Q: What is the target, and where does the binder sit?

A: The target is a bacterial cupin domain-containing protein. An 80-residue minibinder is modelled with two helices lying across a site made mostly of loops.

Q: Here is the target: MKPINIKEKYTKFDTQWHPHQIALVDDMQVILAKISGEFVWHSHKNEDELFYVQRGTLYMRFRESGNLENEWSETVHEGEIIVVPKGVEHCPTTKDGEEVHLLLFEKQNTAHTGDVQHEKTQTEYPKI

And here is the starting binder: QTPLERLIKRLKRQLRRVARAHNRAQRRARRARRMKKNSSSPEERAALTAAIKAAYDQGQEYNAQFFAVQAALRAAKAQQ

This is the structural model for those sequences.
């Protein structure tokens, strides 16, 4: 086993909105992502998601499922984490022109396969 | 450039385009919500409620497309 240099790993990809796996911890994965602008609104029914801001400022926007008229947000500064609980709809957002670097810690899609046929849910992110 | 490299480049462009379309639909919903908040006409408020739902549904369609394109990009990059 060798140490993983996170800053070095960010030099290996430029694609935004496309996570890259750098490590596994049991059934959890550590992935890196670069984001700019507004991501799509989404939720994960069966898994929590940890976001750790490596560079820049993340504006994490939230809304209640089924309530299209209510939204709230949290500002996550560089060096901070936020955990999005399962079932919570969220939209990671940045300021215009700013690229934010994130480290995510989450299950390898195994939470989605609890009672759903899972051959189509074993999609792996690129490893770097 | 190889056929695989061209595909990856197209998928990256498509990913950005779909995300932008999703975000335009979400902005349309926010505008309609703001208009509804400022309206006292029952007829106008009902029309705006329908517009909010339509924009949300369109956004969900783009959301599904976004993740489909992201999966295709993962599969293509796995073949490099």
């Amino acid at each position: 086993m060798k140490p993983i240099n996170i800053k070095e790993k960010y030099t290996k990809f430029d694609t935004q909105w496309h996570p890259h796996q750098i490590a596994l911890v049991d059934d959890m994965q550590v992935i890196l992502a670069k984001i700019s602008g507004e991501f799509v609104w989404h939720s994960h029914k069966n898994e929590d998601e940890l976001f750790y801001v490596q560079r820049g400022t993340l504006y994490m926007r939230f809304r209640e499922s089924g309530n299209l008229e209510n939204e709230w947000s949290e500002t996550v500064h560089e060096g901070e984490i936020i955990v999005v609980p399962k079932g919570v709809e969220h939209c990671p957002t940045t300021k215009d022109g700013e690229e934010v670097h994130l480290l995510l810690f989450e299950k390898q899609n195994t939470a989605h396969t609890g009672d759903v046929q899972h051959e189509k849910t074993q999609t792996e992110y690129p490893k770097i | 450039q190889t056929p695989l490299e061209r595909l990856i480049k197209r998928l990256k462009r498509q990913l950005r385009r779909v995300a932008r379309a999703h975000n335009r639909a979400q902005r349309r919903a926010r505008r309609a919500r703001r208009m509804k908040k400022n309206s006292s006409s029952p007829e106008e408020r009902a029309a705006l409620t329908a517009a909010i739902k339509a924009a949300y549904d369109q956004g969900q369609e783009y959301n599904a497309q976004f993740f489909a394109v992201q999966a295709a990009l993962r599969a293509a990059k796995a073949q490099q």

How are the mutants judged?

A: Each is compared with the running best, initially the starting binder. All structures and outcomes are computed predictions, not measurements. Substitutions always refer to the binder.

Q: Does H22I+N23R bring about stronger binding than the start?

A: No, predicted binding weakens. In the first helix, H22 rests against target V40 and W41 and hydrogen-bonds to the W41 backbone, while N23 bonds to the backbone of target E38. Isoleucine cannot make histidine's bond, but the mutant has no reliable placement, so the cause is uncertain.

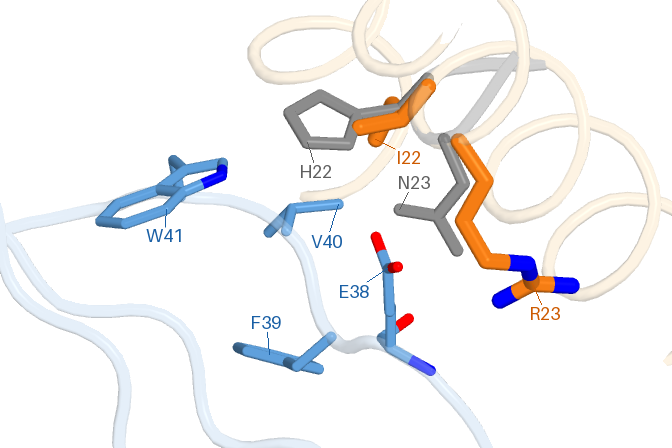
H22I+N23R laid onto the earlier pose near target E38, V40 and W41, with old side chains gray, new ones orange and target residues blue. Dashes in these pictures mark polar contacts in a single prediction; some don't hold up in repeat predictions, and the text doesn't count them.

Q: Would ordering R74S give me a better binder than I have now?

A: Yes, a far better one by prediction, and it becomes the running best. In the second helix, R74 lies against target H18, Y125 and P126, whereas serine hydrogen-bonds to H18. Binder L15 now reaches target W17, and binder K77 reaches target P126. Shedding bulk may let the helices settle closer.

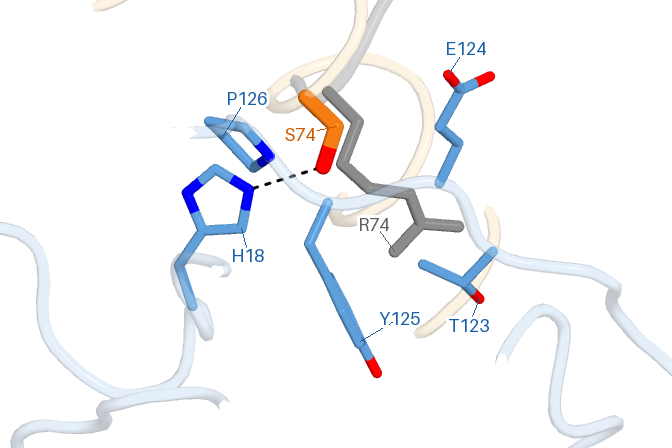
R74S beside target H18, Y125 and P126.

Q: Does the H22N+Y56K mutant bind more tightly than the running best?

A: No, it is predicted to bind less tightly. N22 still meets target V40 but lacks histidine's bond to the W41 backbone. In the second helix, K56 keeps tyrosine's contact with target L68 and loses G66. Binder Q26 also lets go of target R63. Either substitution could be responsible.

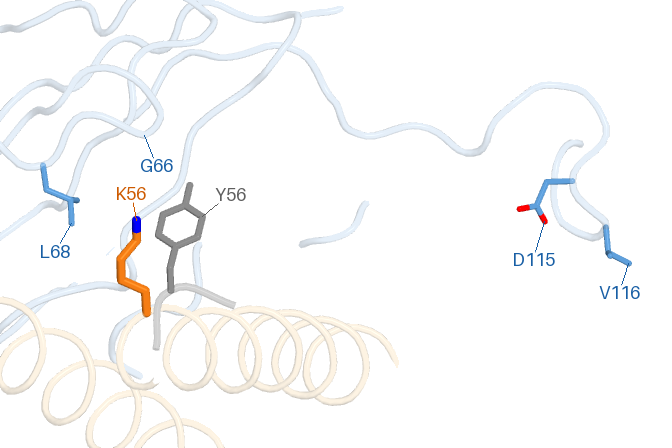
Y56K near target G66 and L68.

Q: Does R30Y+Y56F strengthen binding?

A: No, computed binding weakens sharply, and the mutant cannot be placed with confidence. Tyrosine cannot reproduce the salt bridge from first-helix R30 to target E71, while phenylalanine removes the hydroxyl of Y56, which sits by target G66 and L68. The lost charge is a plausible cause, though it is not tested alone.

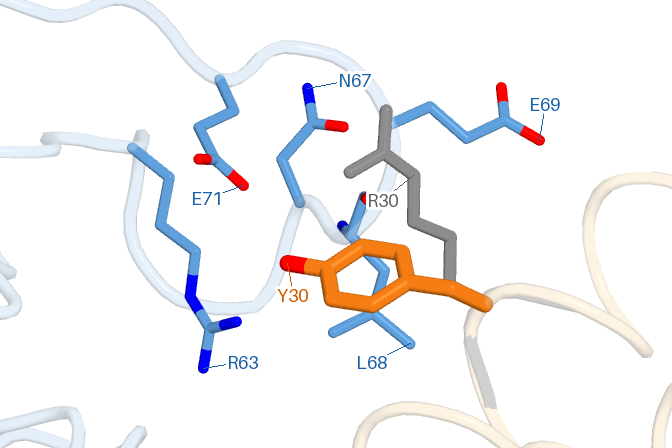
R30Y laid onto the earlier pose near target L68, E69 and E71.

Q: Would N23M give me a better binder?

A: No, a far worse one is predicted. N23 touches target E38 and, in the running best, hydrogen-bonds to the F39 backbone. The mutant has no dependable pose to inspect, but methionine lacks the amide, suggesting that this stretch of target backbone wants a polar partner.

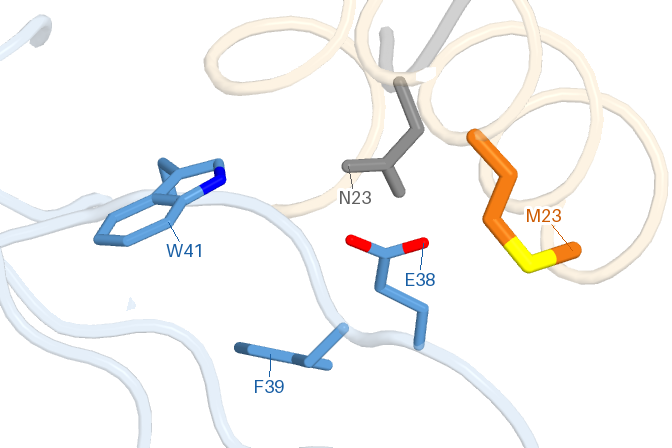
N23M near target E38, F39 and W41.

Q: Does Q60F+N63S bind more tightly?

A: No, about as tightly in the prediction, so neither is kept. In the second helix, F60 leans on target D115, which glutamine only grazes, while the shorter S63 loses asparagine's bond to the target W41 backbone. Binder R30 switches its salt bridge from target E71 to E38. Gains and losses may cancel.

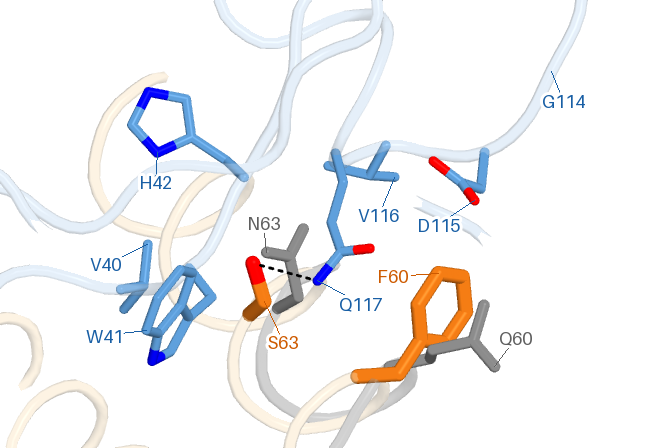
Q60F+N63S with target V40, W41 and D115.

Q: Does A19L+A78N bring about stronger binding?

A: Yes, stronger binding is predicted, and both join R74S in the running best. In the first helix, A19 hardly reaches target V40, but leucine nestles against the aromatic W17 and F39. Near the end of the second helix, N78 hydrogen-bonds to the target E124 backbone, where alanine has no lasting contact. The nonpolar packing, the new bond or both may help.

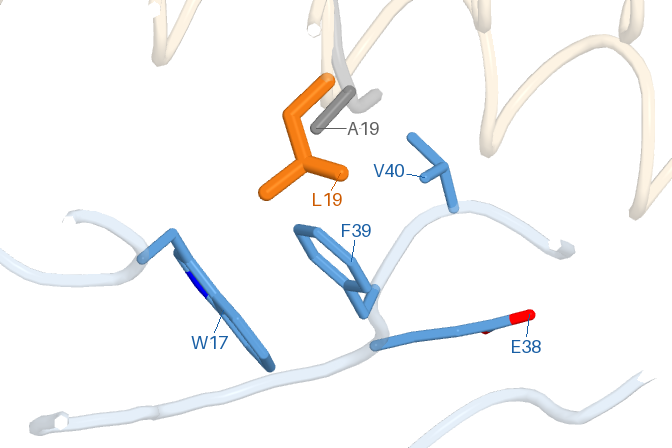
A19L beside target W17, F39 and V40.

Q: Would ordering Q60K get me a better binder?

A: No, an equivalent one is expected, and Q60 stays. Glutamine only brushes target R63 and E89 in this pose, and lysine finds no steady partner. The position appears peripheral.

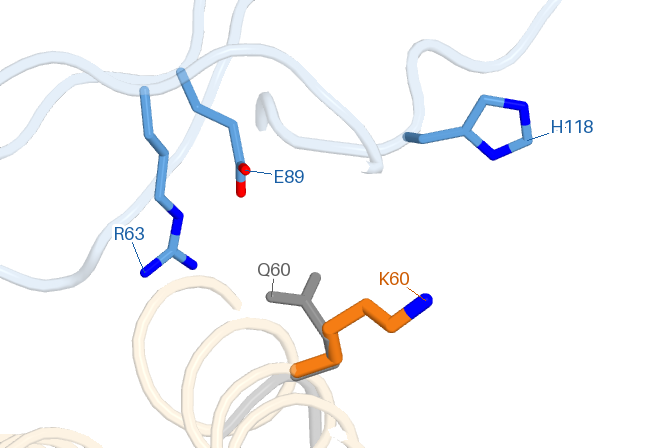
Q60K near target R63, E89 and H118.

Q: Does R33M+Q60L hold the target more tightly?

A: No, about as tightly in the model, so the pair is left behind. First-helix R33 bonds to the target L68 backbone, touches E69 and forms a salt bridge with E71. Methionine simply lies against L68 and E69, perhaps making up for those polar links. Binder L60 makes no lasting contact.

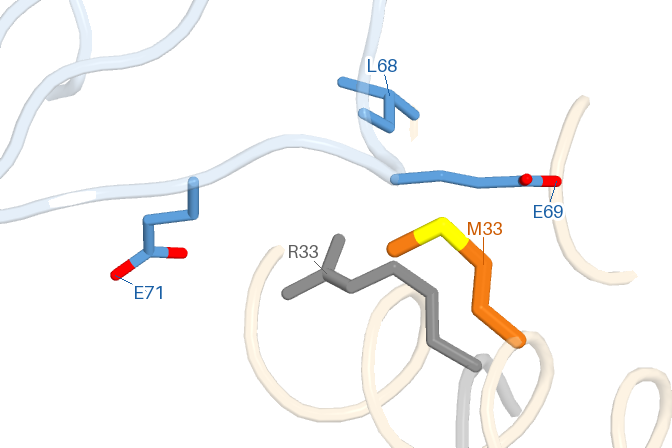
R33M beside target L68, E69 and E71.

Q: Does F67S+Q70F produce stronger binding?

A: No, predicted binding is much weaker. In the second helix, F67 covers target F39, V40 and H42; serine gives that up for a hydrogen bond to target T113. F70 gains packing against target H18, P19, H112 and Y125 but loses glutamine's bond to the W17 backbone. The new ring apparently cannot repay the combined losses.

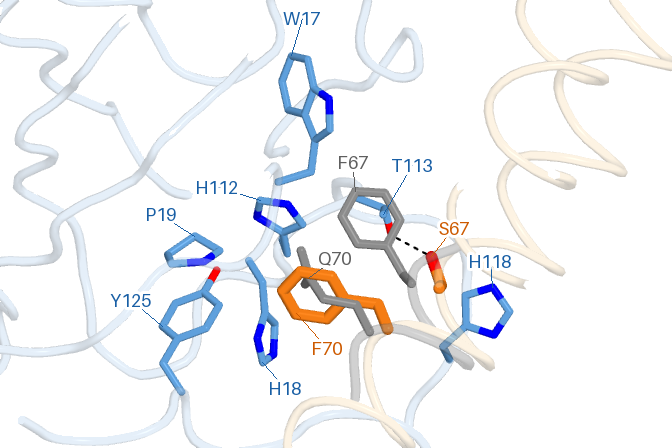
F67S+Q70F with target W17, H18, P19, T113 and Y125.

Q: Would Q26D+N63T be a better binder to order?

A: Yes, a better one is predicted, and both enter the running best. First-helix Q26 touches target W41 and bonds to target R63. Aspartate instead hydrogen-bonds to W41 and forms a salt bridge with target R61, despite the like charge of E38 nearby. Binder T63 preserves asparagine's contacts with target V40 and the W41 backbone. The salt bridge is a plausible explanation, but neither substitution is isolated.

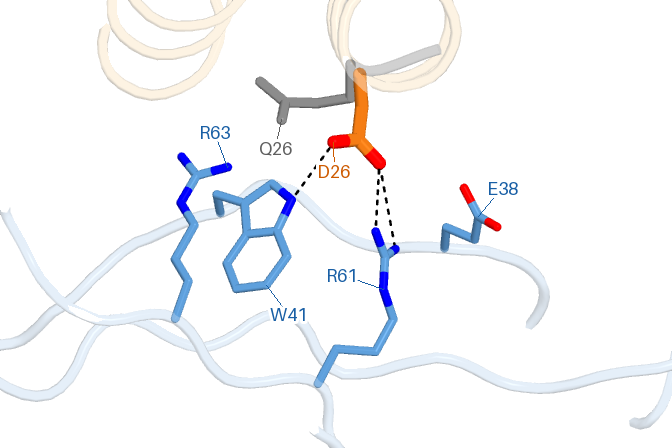
Q26D among target E38, W41, R61 and R63.

Q: Does the H22D+K77N mutant bind more tightly?

A: No, less tightly, as modelled. D22 retains target V40 but loses histidine's packing and backbone bond at W41, and binder T63 loses its bond there too. In the second helix, N77 still touches target P126 but lacks lysine's hydrogen bond to target H20. Both replacements may be too short to reach the old partners.

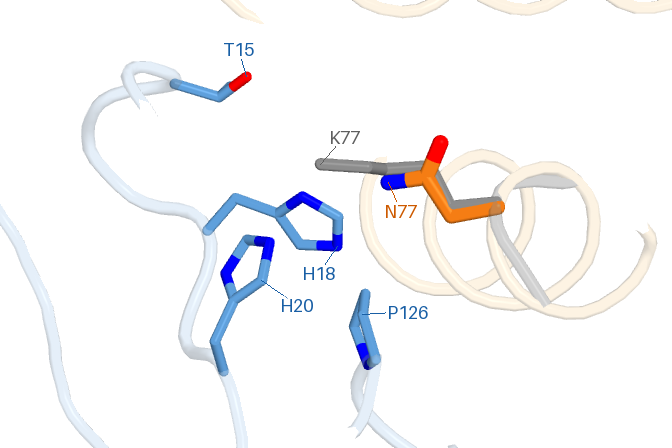
K77N near target H18, H20 and P126.

Q: Does R30A+F66K lead to stronger binding?

A: No, computed binding falls steeply, with no trustworthy pose. Alanine removes the salt bridge from R30 to target E38. Lysine puts a charge where second-helix F66 rests on the nonpolar target residues F39 and V40. Either change could be costly.

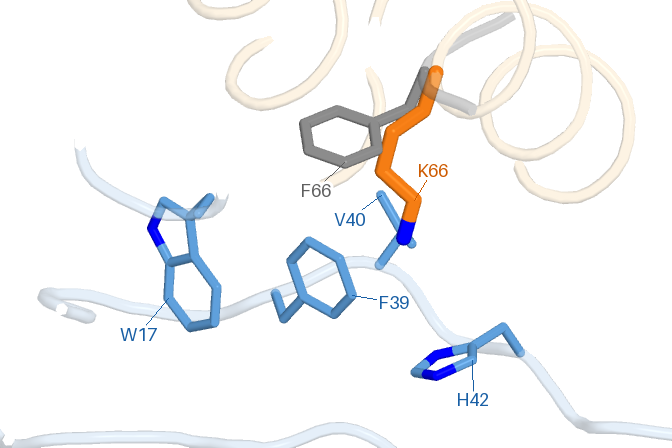
F66K laid onto the earlier pose near target F39 and V40.

Q: Would ordering K12I+Q70R improve on what I have?

A: No, the predicted binder is equivalent, and neither is carried forward. Early in the first helix, isoleucine touches target T15 just as lysine does. R70 retains glutamine's contact with target H18 and its bond to the W17 backbone, adding P19 packing and a bond to Y125. These additions bring no evident benefit.

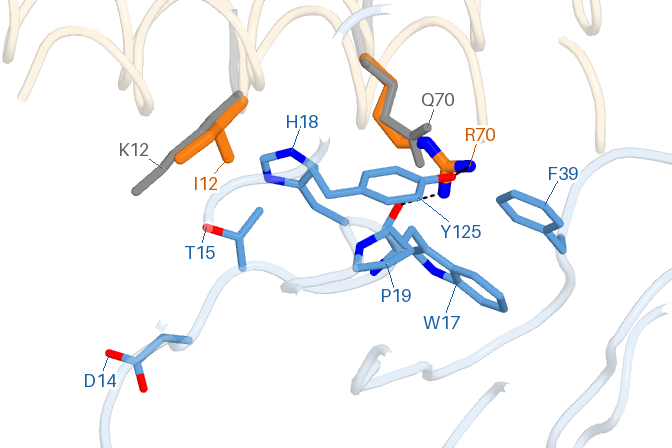
K12I+Q70R with target T15, W17, H18, P19 and Y125.

Q: Does N23Q+A25V bind more tightly than the running best?

A: No, it is expected to bind about as tightly, so the running best stands. Q23 keeps an amide and asparagine's bond to the target E38 backbone, which may be why it is tolerated where methionine is not. At binder position 25, neither alanine nor valine steadily engages the target.

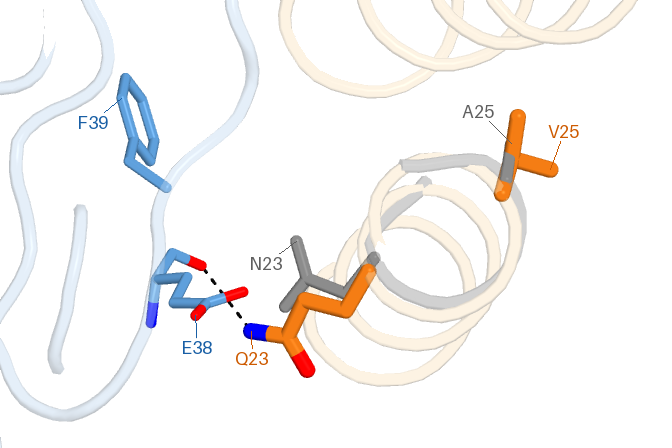
N23Q+A25V with target E38 and F39.

Q: Does A75Q bring about stronger binding?

A: No, modelled binding roughly matches the running best, which keeps A75. Both side chains merely skim target T123, so this second-helix position seems to contribute little.

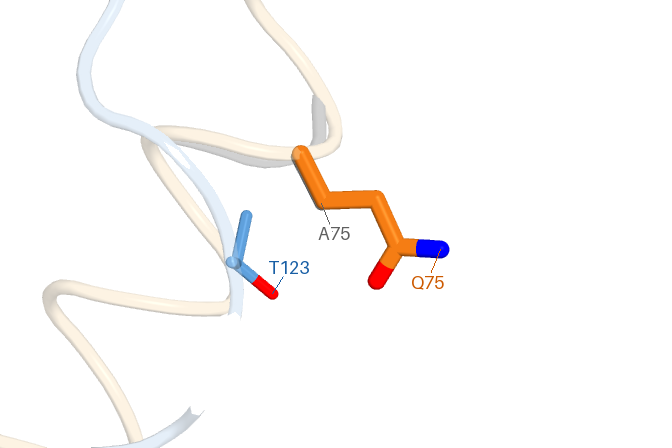
A75Q near target T123.

Q: Would D26P+F66S give me a better binder?

A: No, a much worse one by prediction. Proline loses aspartate's links to target W41 and R61 and may distort the first helix. Serine scarcely reaches target F39 and V40, which phenylalanine covers. The salt bridges from binder R30 and R33 also disappear, and the damage cannot be assigned to one substitution.

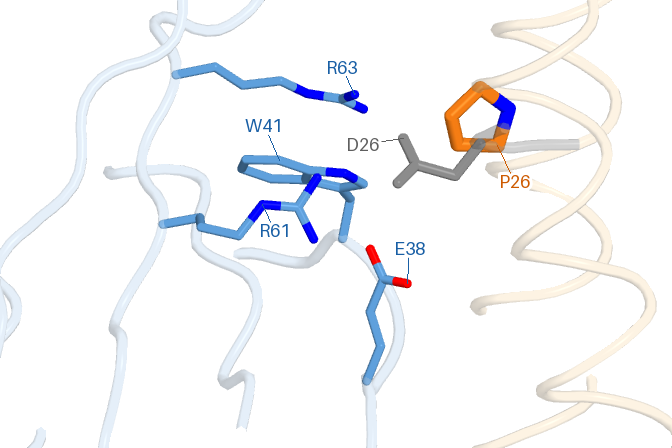
D26P among target E38, W41, R61 and R63.

Q: Does T63N+S74Y bind more tightly?

A: No, far less tightly in the prediction. N63 keeps the bond to the target W41 backbone but loses V40. Y74 trades serine's hydrogen bond to target H18 for packing against H18, Y125 and P126, much like the starting arginine. That echo suggests bulk at 74 is unfavorable, although T63N may contribute.

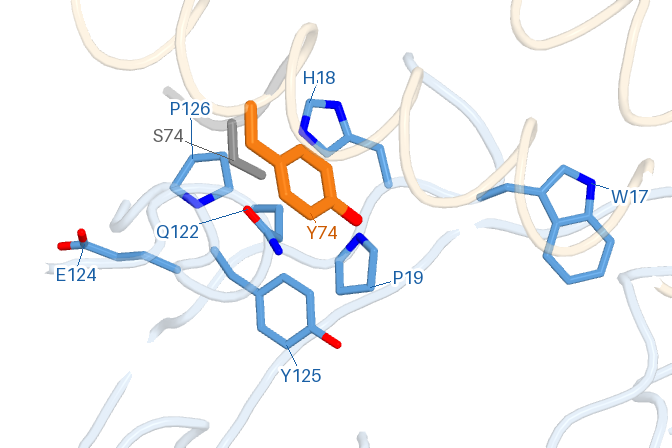
S74Y beside target H18, Y125 and P126.

Q: Does L15N+Q70R strengthen binding?

A: No, predicted binding is about level, and the pair is not adopted. First-helix L15 only grazes target Q16 and W17 in the running best, so little seems lost when asparagine makes no steady contact. R70 again preserves the bond to the target W17 backbone while reaching P19 and Y125.

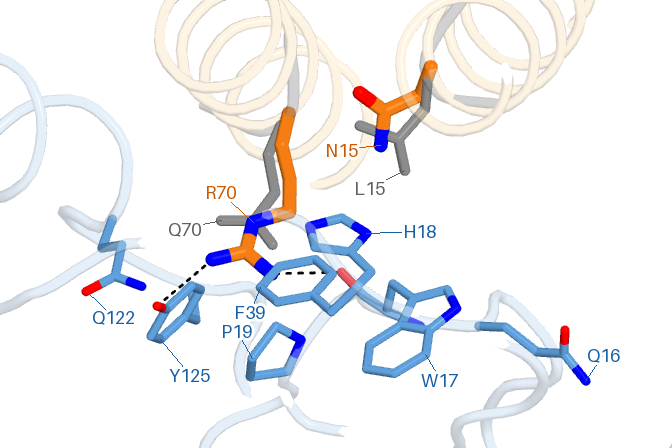
L15N+Q70R with target Q16, W17, P19 and Y125.

Q: Which design comes out best overall?

A: The one carrying A19L+Q26D+N63T+R74S+A78N. It is predicted to bind far better than the start, with a confidently modelled interface.

Its sequence is: QTPLERLIKRLKRQLRRVLRAHNRADRRARRARRMKKNSSSPEERAALTAAIKAAYDQGQEYTAQFFAVQAALSAAKNQQ

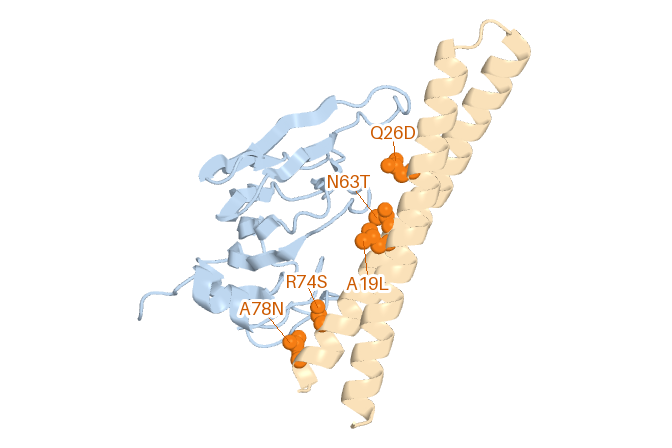
The whole final complex, with the target pale blue, the binder pale orange and side chains that differ from the start as orange spheres.

Q: What does this target want from a binder?

A: The predictions favor a nonpolar center, with binder L19, F66 and F67 covering the target patch of W17, F39 and V40. Around it, they favor side chains that hydrogen-bond to the target's backbone: histidine at 22 and threonine at 63 for W41, an amide at 23 for E38, glutamine or arginine at 70 for W17, and asparagine at 78 for E124.

The clearest single preference is for a small serine over arginine at binder position 74, beside target H18. The favored design also pairs binder D26 with target R61, binder R30 with target E38, and binder K77 with target H20, though that evidence, like much of the rest, comes from paired substitutions. Binder positions 12, 15, 25, 33, 60 and 75 appear tolerant of the replacements tried.

The predictions argue against bulk at 74, methionine at 23, proline at 26, replacing H22 or R30, and exchanging the central phenylalanines for polar or charged residues. They favor preserving the nonpolar center and its surrounding hydrogen bonds over simply adding contacts.